Side-chain preferences of a minibinder against an actinomycete DUF559 protein

The target, a DUF559 domain-containing protein from Actinomycetes, was represented by this sequence: MAERIAQPLDGVATIAMLLEAGLTRGQIQGEIERGVWTKVGRHTVRVTATGDPQRAGWWTALWESGRQSVLDGATALIAAGLTSWTERVIHVSVPNRATVRALDGVVHHRLRRIGPVVTAGLRRTKPEVAVIRAAQWERSDRAAATIVAMTVQQRLASPASVLSRWSGIHYSTRRALLHDVIQDVCNGAHSLSELDFARECRRRGLPEPKRQVVRMGPHGRVYLDVFWDGPGLHIEIQGAHHYQGLGVISDSLRFNDVRLQSRDLTTLQVPVLGLRTQPEAFFAQIQRALAAGRVDSR

The starting design was a 79-residue minibinder: SLDDFSPERVEEARQLLDQFLREKAAREAAAGDAISEEEREPNNSVSPLLLDFLKYLRKRGVGPELMAAAVDVFQARNQ

Modelled complex:
């Protein structure tokens, strides 16, 4: 009976489930004392080693956090099928007035309104809700931008659903960044067309580019090409359609550094989310390229 | 596995689950006009529903074999 209950729950069950299924407290305690079962929380036991240990941890976190608890943020996205993302803690949202115990590896977020949830299986916020909170809660601007891009690219949330959810949010941590990131991810061609690169150059004391052109590439990808004819510099700003993890932005910076050191000045590659999250690093590369072009123009 | 039970036992278990879900839906419909949106809890997740179903079966004095069949029927429906 116990294994039958626990198997679809990744090997864990609540003590209440076991009692209602006809086990006695003595039987449950006896299995724990013999080491056959492992107590993994105040109310939760691991009955069998079958199932996914990560998902077992999510069931445990929910049951130990209370009936109104919900997986949220990056945890809810991973539970919904987000791949190539690692999260070190379990994000659980609870109503603002809920009483919760501190749990190892769990971060509790107290919310006035949790929003729409998926209740089949592991209770979690819908991906369009979860992604915005993930971006608000991530430790860095780069992680915040990347998880939004990955969530939409992996089709866990539609561009329309993320835009609609975001339009109803008036106050947010990282608001300016998230607005730009969500536009770049969910409305990429329009967002790239509105980039005023000449203004950004003026603000930084850099020469203004001669022209900028939005370009459609293969597989629906979008680019913004920016040109300085005198130095012969081309910058390809890449739309937010190609995120496989946190490394995309840092790899672009390393790629550009190699080109600058070798004095290969034909093109620098700039992910648009790199420009949003690390603008000073990319503009420093542009400044070096512009200076090198003037020196080499003999 | 449902293959571990006679077809008669499986049908008994299905009827118990269907009756439980009908009674739950009727209780929620009767309570819906009296409950504000702020007082509603998300209550359709697999684990709270399974606990409620186990309570339902225990109150009916269901024997061990029928209880096991009912759990398997529940799990098969909530793949």
């Amino acid at each position: 009976m116990a294994e039958r209950i626990a198997q679809p729950l990744d090997g864990v069950a609540t003590i209440a489930m076991l009692l209602e299924a006809g086990l006695t407290r003595g039987q449950i305690q006896g299995e724990i004392e013999r080491g056959v079962w492992t107590k993994v929380g105040r109310h939760t036991v691991r009955v069998t080693a079958t199932g996914d240990p990560q998902r077992a941890g999510w069931w445990t976190a929910l049951w130990e956090s209370g009936r109104q608890s919900v997986l949220d943020g990056a945890t809810a996205l991973i539970a919904a099928g987000l791949t190539s993302w690692t999260e070190r803690v379990i994000h659980v949202s609870v109503p603002n007035r809920a009483t919760v115990r501190a749990l190892d590896g769990v971060v509790h977020h107290r919310l006035r309104r949790i929003g729409p949830v998926v209740t089949a299986g592991l209770r979690r916020t819908k991906p369009e809700v979860a992604v915005i909170r993930a971006a608000q809660w991530e430790r860095s601007d780069r992680a915040a931008a990347t998880i939004v891009a990955m969530t939409v690219q992996q089709r866990l949330a539609s561009p329309a659903s993320v835009l609609s959810r975001w339009s109803g949010i008036h106050y947010s941590t990282r608001r300016a960044l998230l607005h730009d990131v969500i536009q770049d991810v969910c409305n990429g061609a329009h967002s790239l067309s509105e980039l005023d690169f000449a203004r950004e150059c003026r603000r930084r004391g850099l020469p203004e580019p001669k022209r900028q052109v939005v370009r459609m590439g293969p597989h629906g990808r979008v680019y913004l090409d920016v040109f300085w004819d005198g130095p012969g510099l081309h910058i390809e700003i890449q739309g937010a359609h190609h995120y496989q993890g946190l490394g995309v932005i840092s790899d672009s910076l390393r790629f550009n550094d190699v080109r600058l050191q070798s004095r290969d000045l034909t093109t620098l590659q700039v992910p648009v989310l790199g420009l949003r999250t690390q603008p000073e690093a990319f503009f420093a590369q542009i400044q070096r390229a512009l200076a090198a072009g003037r020196v080499d123009s003999r | 596995s449902l293959d571990d039970f006679s077809p008669e036992r499986v049908e008994e278990a299905r009827q118990l689950l269907d009756q439980f879900l009908r009674e739950k839906a009727a209780r929620e419909a009767a309570a819906g006009d009296a409950i504000s949106e702020e007082e509603r809890e998300p209550n359709n997740s697999v684990s709270p529903l399974l606990l409620d179903f186990l309570k339902y079966l225990r109150k009916r004095g269901v024997g061990p074999e029928l209880m096991a069949a009912a759990v398997d029927v529940f799990q098969a429906r909530n793949q």

The site combined helical and loop surfaces. Binder helix 2 lay against target Q68 and R123, helix 3 met target A16, M17, E20, W63 and G121, and helix 4 covered target M1, R4 and P8. All structures and binding outcomes described here were computed, not measured. Each step applied one or more swaps to the working design, meaning the best design up to that point.

1. A68L enlarged a helix 4 alanine that rested against target R4. The swap was predicted to make the binder less potent than the starting design. No reliable pose emerged, possibly because leucine needed more room than the position offered.

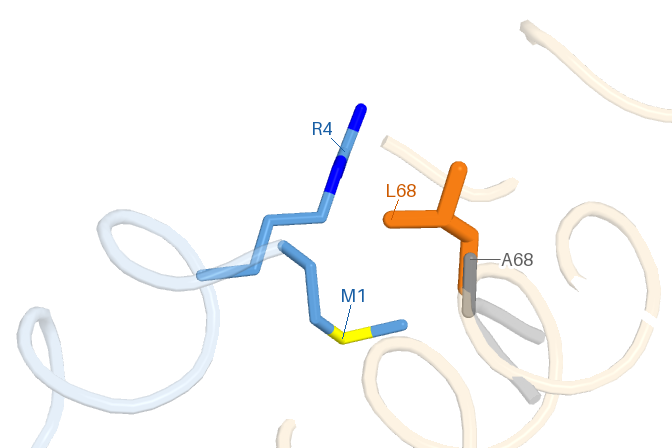
A68L is shown with the old side chain in gray, the new one in orange, and target M1 and R4 in blue. The close-ups each come from a single predicted structure, whose polar contacts are dashed; only those that persist from model to model count as bonds in the text.

2. This step examined D72S, replacing a helix 4 aspartate that lay against target R4 and formed a salt bridge with it. Modelled binding diminished. The variant could not be placed with confidence, but the loss of a negative charge beside the arginine was a plausible cause.

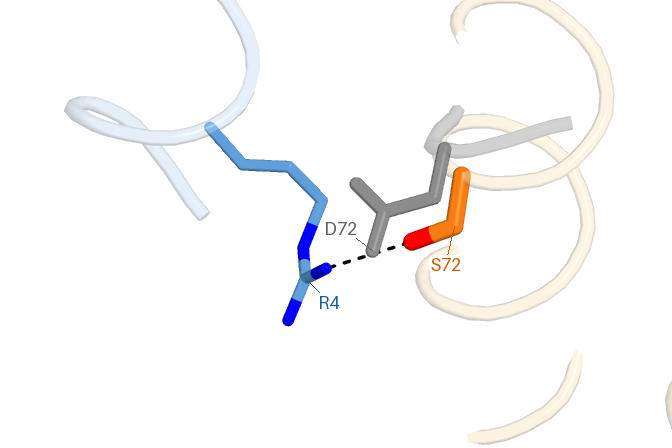
D72S is shown beside target R4.

3. E41Q neutralized a helix 2 glutamate in contact with target Q68. The variant was predicted to be about as good a binder as the working design and was not adopted. Q41 formed a hydrogen bond with target R123, perhaps trading one modest contact for another.

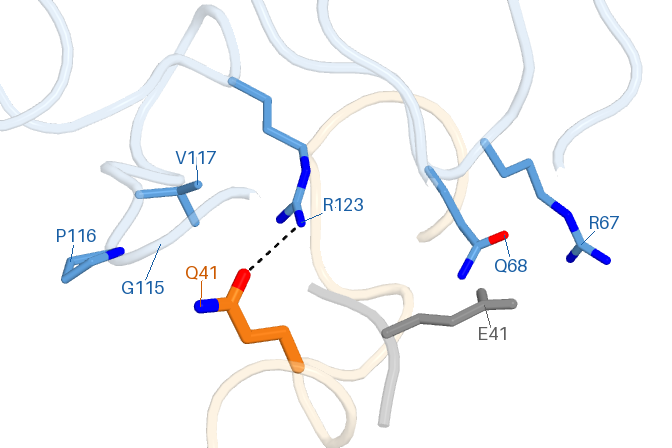
E41Q is shown among target R67, Q68, G115, P116, V117 and R123.

4. V71L lengthened a helix 4 side chain that touched target R4. In the model, this binder held the target about as well as the working design, which was retained. L71 reached target M1 instead, while binder D72 lost its packing against R4, changes that may have offset each other.

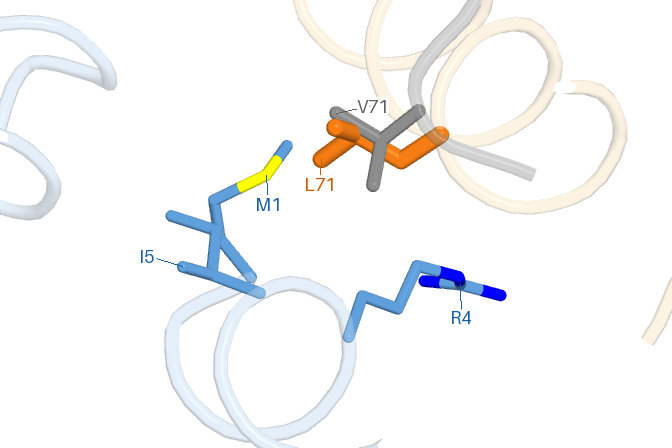
V71L is shown with target M1, R4 and I5.

5. D72E added a methylene group to the acid paired with target R4. Computed affinity was essentially unchanged, and aspartate stayed. E72 preserved both the packing and the salt bridge, which, alongside the serine result, suggested that charge mattered more than exact length.

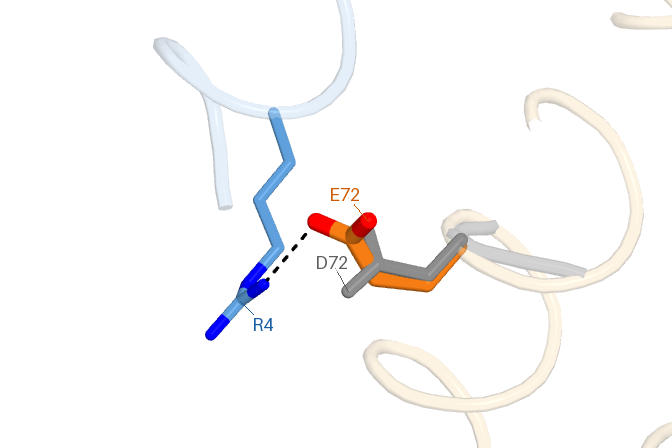
D72E is shown beside target R4.

6. A68I put a branched side chain in place of the alanine adjoining target R4. The variant was expected to bind more weakly than the working design. As with leucine, no dependable pose was found, supporting the inference that hydrophobic bulk fitted poorly here.

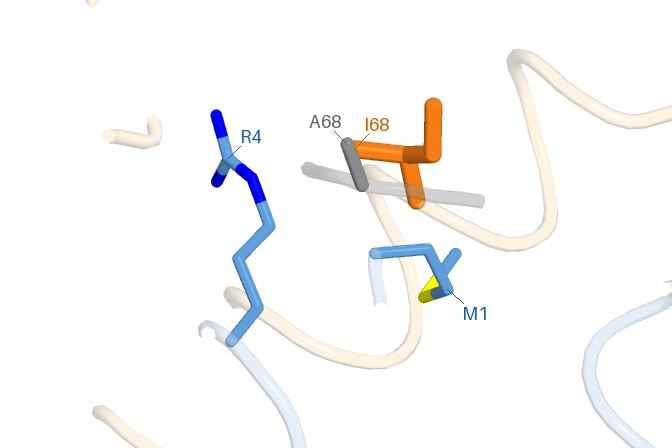
A68I is shown with target M1 and R4.

7. E41A trimmed the glutamate lying against target Q68 to a methyl group. Predicted potency remained about the same, and the swap was set aside. A41 made no persistent target contact, so the original glutamate had probably contributed little.

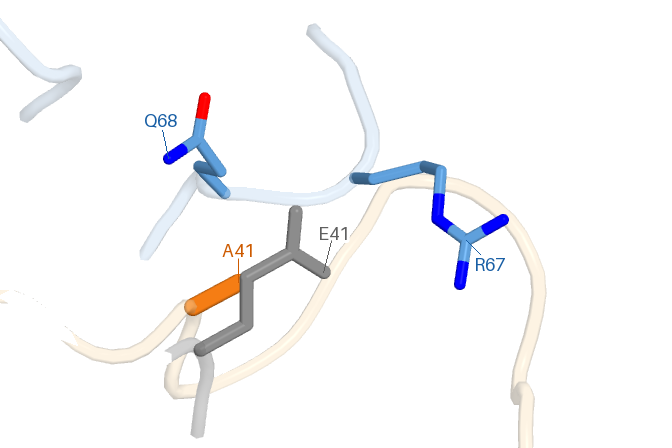
E41A is shown with target R67 and Q68.

8. Here K55Y was examined, replacing a helix 3 lysine that leaned on target E20. Computed binding was reduced, and the binder's placement became uncertain. A flexible, positive side chain may have suited this acidic neighbor better than an aromatic ring did.

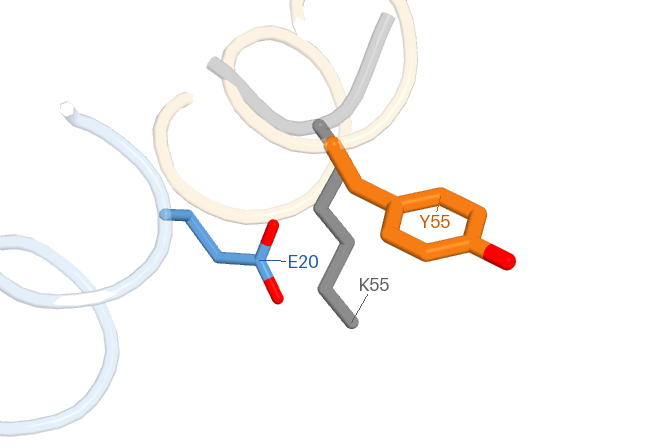
K55Y is shown beside target E20.

9. L50Q introduced a polar amide where a helix 3 leucine grazed target I5 and L9. Against the working design, the variant was predicted to be the weaker binder. It gave no convincing pose, and such marginal contacts hardly explained the loss. The leucine may have supported the binder's own fold or sheltered a hydrophobic edge.

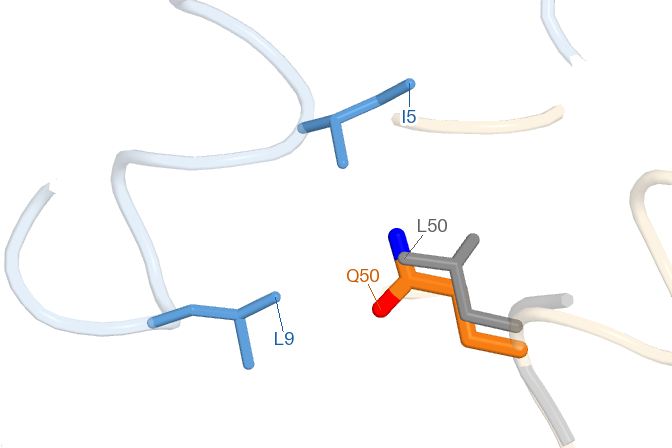
L50Q is shown with target I5 and L9.

10. E41D+N43A altered helix 2, where E41 touched target Q68 and N43 had no lasting target contact. The binder bearing both swaps was predicted to hold the target better and became the working design. D41 hydrogen-bonded to target Q68, while A43 settled against target R67 and made a backbone hydrogen bond to it. Nearby, binder E37 gained a salt bridge with target K126, and binder E38 and P42 met target P116 and Q68, respectively. Shorter side chains may have let the helix sit closer to these loops, although this step could not apportion credit.

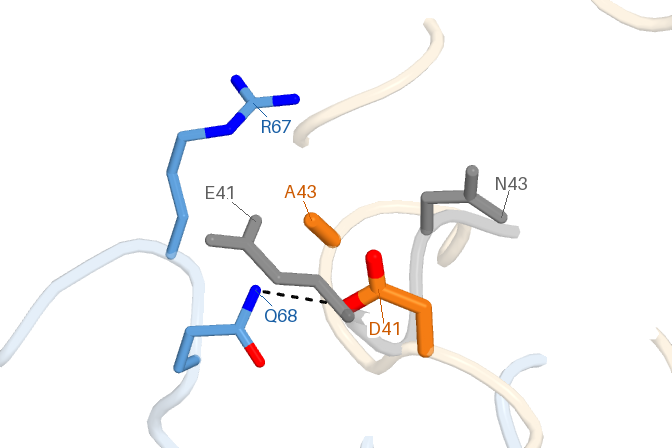
E41D+N43A is shown with target R67 and Q68.

11. D41E restored glutamate at the position now hydrogen-bonded to target Q68, leaving A43 in place. This lowered predicted affinity, so D41 stayed. E41 kept the hydrogen bond, but binder A43 no longer rested on target R67, and binder V46 lost both its backbone hydrogen bond with target T119 and its contact with A120. Aspartate therefore appeared to matter when A43 was present, perhaps because its shorter reach let neighboring residues approach the target.

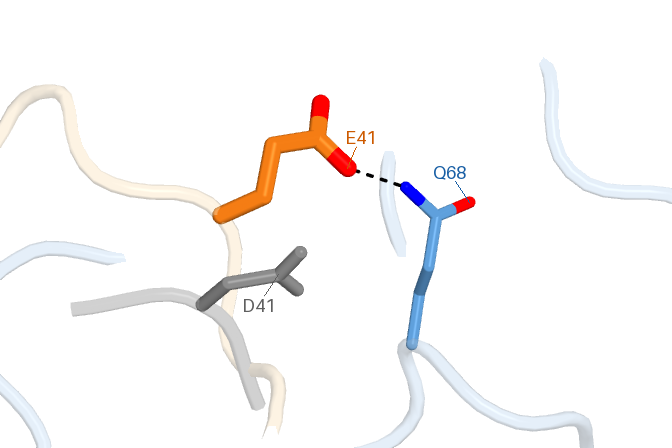
D41E is shown beside target Q68.

12. L54K+P64A replaced a helix 3 leucine nestled among target M17, E20 and A21, and a helix 4 proline that only brushed target M1. The variant was expected to bind far more weakly than the working design. No trustworthy pose remained. Placing a charge against methionine and alanine seemed the likelier cause, but neither swap was tested alone.

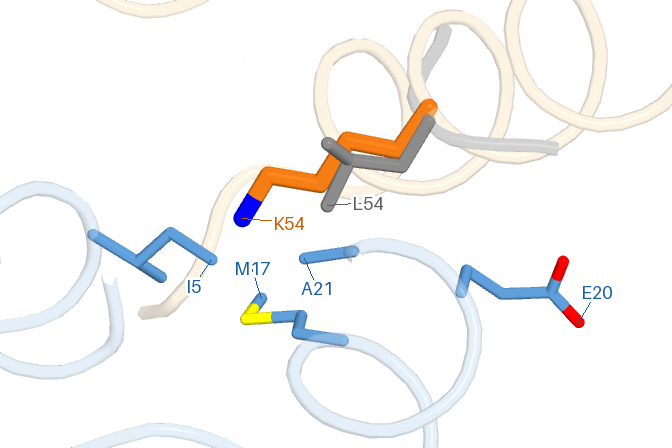
L54K is shown with target I5, M17, E20 and A21, with the variant superimposed on the earlier design's pose.

13. E38Q+D41R replaced two helix 2 acids, the first touching target P116 and the second hydrogen-bonded to target Q68. The pair rendered the modelled binder less potent than the working design. Q38 merely skimmed target V117 and K126, as R41 did V117 and T119. Binder E37 lost its salt bridge with target K126, and binder A43 and S47 lost their packing against target R67 and W59, respectively. A long, positive side chain may have been unwelcome near the target's arginines, though the effects of the swaps were not separated.

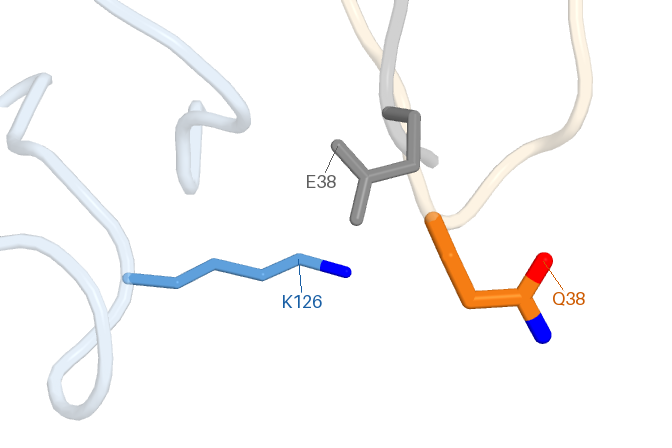
E38Q is shown near target K126, with the old binder superimposed on the new pose.

14. P42V replaced a helix 2 proline seated against target Q68 and V70. The variant was predicted to be a far stronger binder and became the working design. V42 kept the Q68 contact, while binder E38 moved from target P116 to I114, resting against it and hydrogen-bonding to its backbone. The salt bridge from binder E37 to target K126 and the hydrogen bond from binder D41 to target Q68 disappeared. These exchanges did not obviously explain so large a gain. Since proline lacks a backbone amide hydrogen and constrains the chain, its removal may have allowed a better-fitting helix.

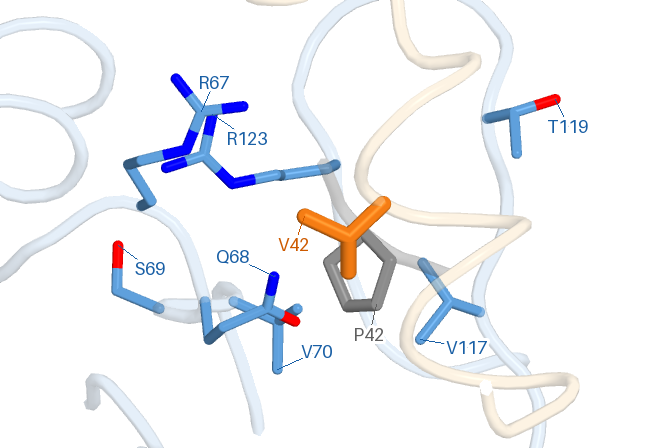
P42V is shown among target R67, Q68, S69, V70, V117, T119 and R123.

15. S47F+A68D changed a helix 3 serine that touched target W59 and W63 and hydrogen-bonded to W63 and R123, along with the alanine beside target R4. In the prediction, this binder held the target far worse than the working design. F47 contacted target T14, M17 and W63 without the hydrogen bonds, while D68 lay against R4 and formed a salt bridge. Binder E38 lost its hold on target I114, and binder L54 parted from target A21. Forcing a large ring into a small polar site may have shifted the binder, but A68D could also have contributed.

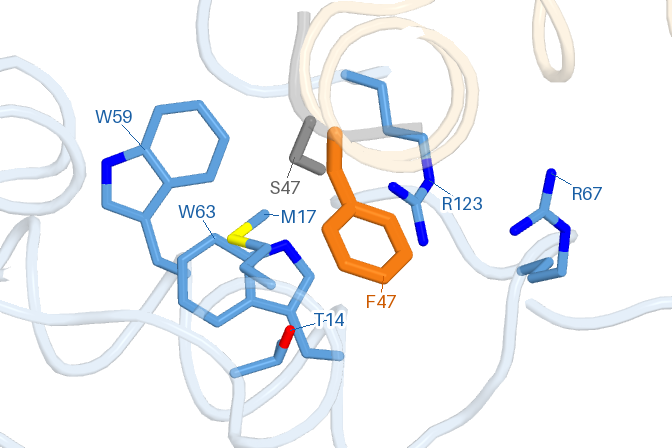
S47F is shown among target T14, M17, W59, W63, R67 and R123.

16. R58K exchanged a helix 3 arginine that lay along target E20 in a salt bridge. Computed affinity stayed about the same, and arginine was retained. K58 still touched E20 but formed no salt bridge, suggesting that this pairing was dispensable, at least while a positive side chain remained.

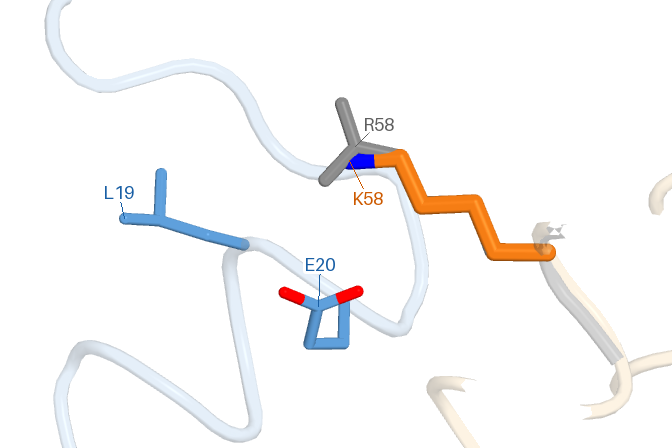
R58K is shown with target L19 and E20.

The best design came from step 14, carried E41D+P42V+N43A, and was predicted to bind far better than the start. Its sequence was: SLDDFSPERVEEARQLLDQFLREKAAREAAAGDAISEEERDVANSVSPLLLDFLKYLRKRGVGPELMAAAVDVFQARNQ

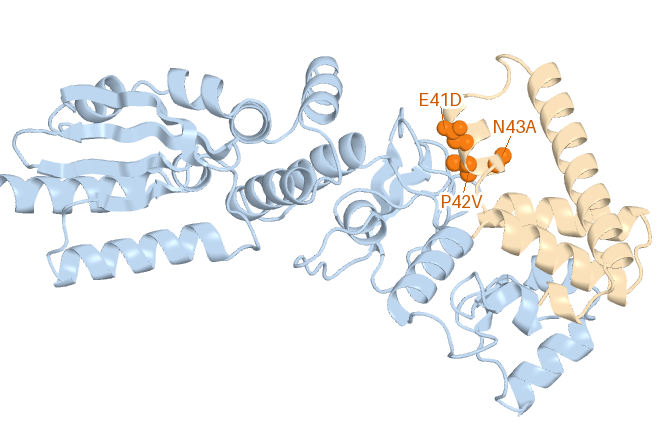
The final complex is shown with the target in pale blue, the binder in pale orange, and the side chains that differ from the start as orange spheres.

Against the target's loops, where the gains arose, the predictions favored a short acid at binder position 41 in combination with alanine at 43, and valine over proline at 42. Binder E38 reached target I114 in this arrangement. On helix 3, they favored keeping the small, hydrogen-bonding S47 beside target W59, W63 and R123, and hydrophobic L50 and L54 toward the target's N-terminal helices, although the evidence for 47 and 54 came from paired swaps. Binder L51 also covered target A16, M17 and E20 but was never varied. Positive side chains at 55 and 58 appeared to suit target E20.

Around target R4, the predictions favored alanine at binder position 68, valine or leucine at 71, and either acid at 72. They disfavored hydrophobic bulk at 68, serine at 72, glutamine at 50 and tyrosine at 55, as well as the pairs that brought arginine to 41, phenylalanine to 47 or lysine to 54.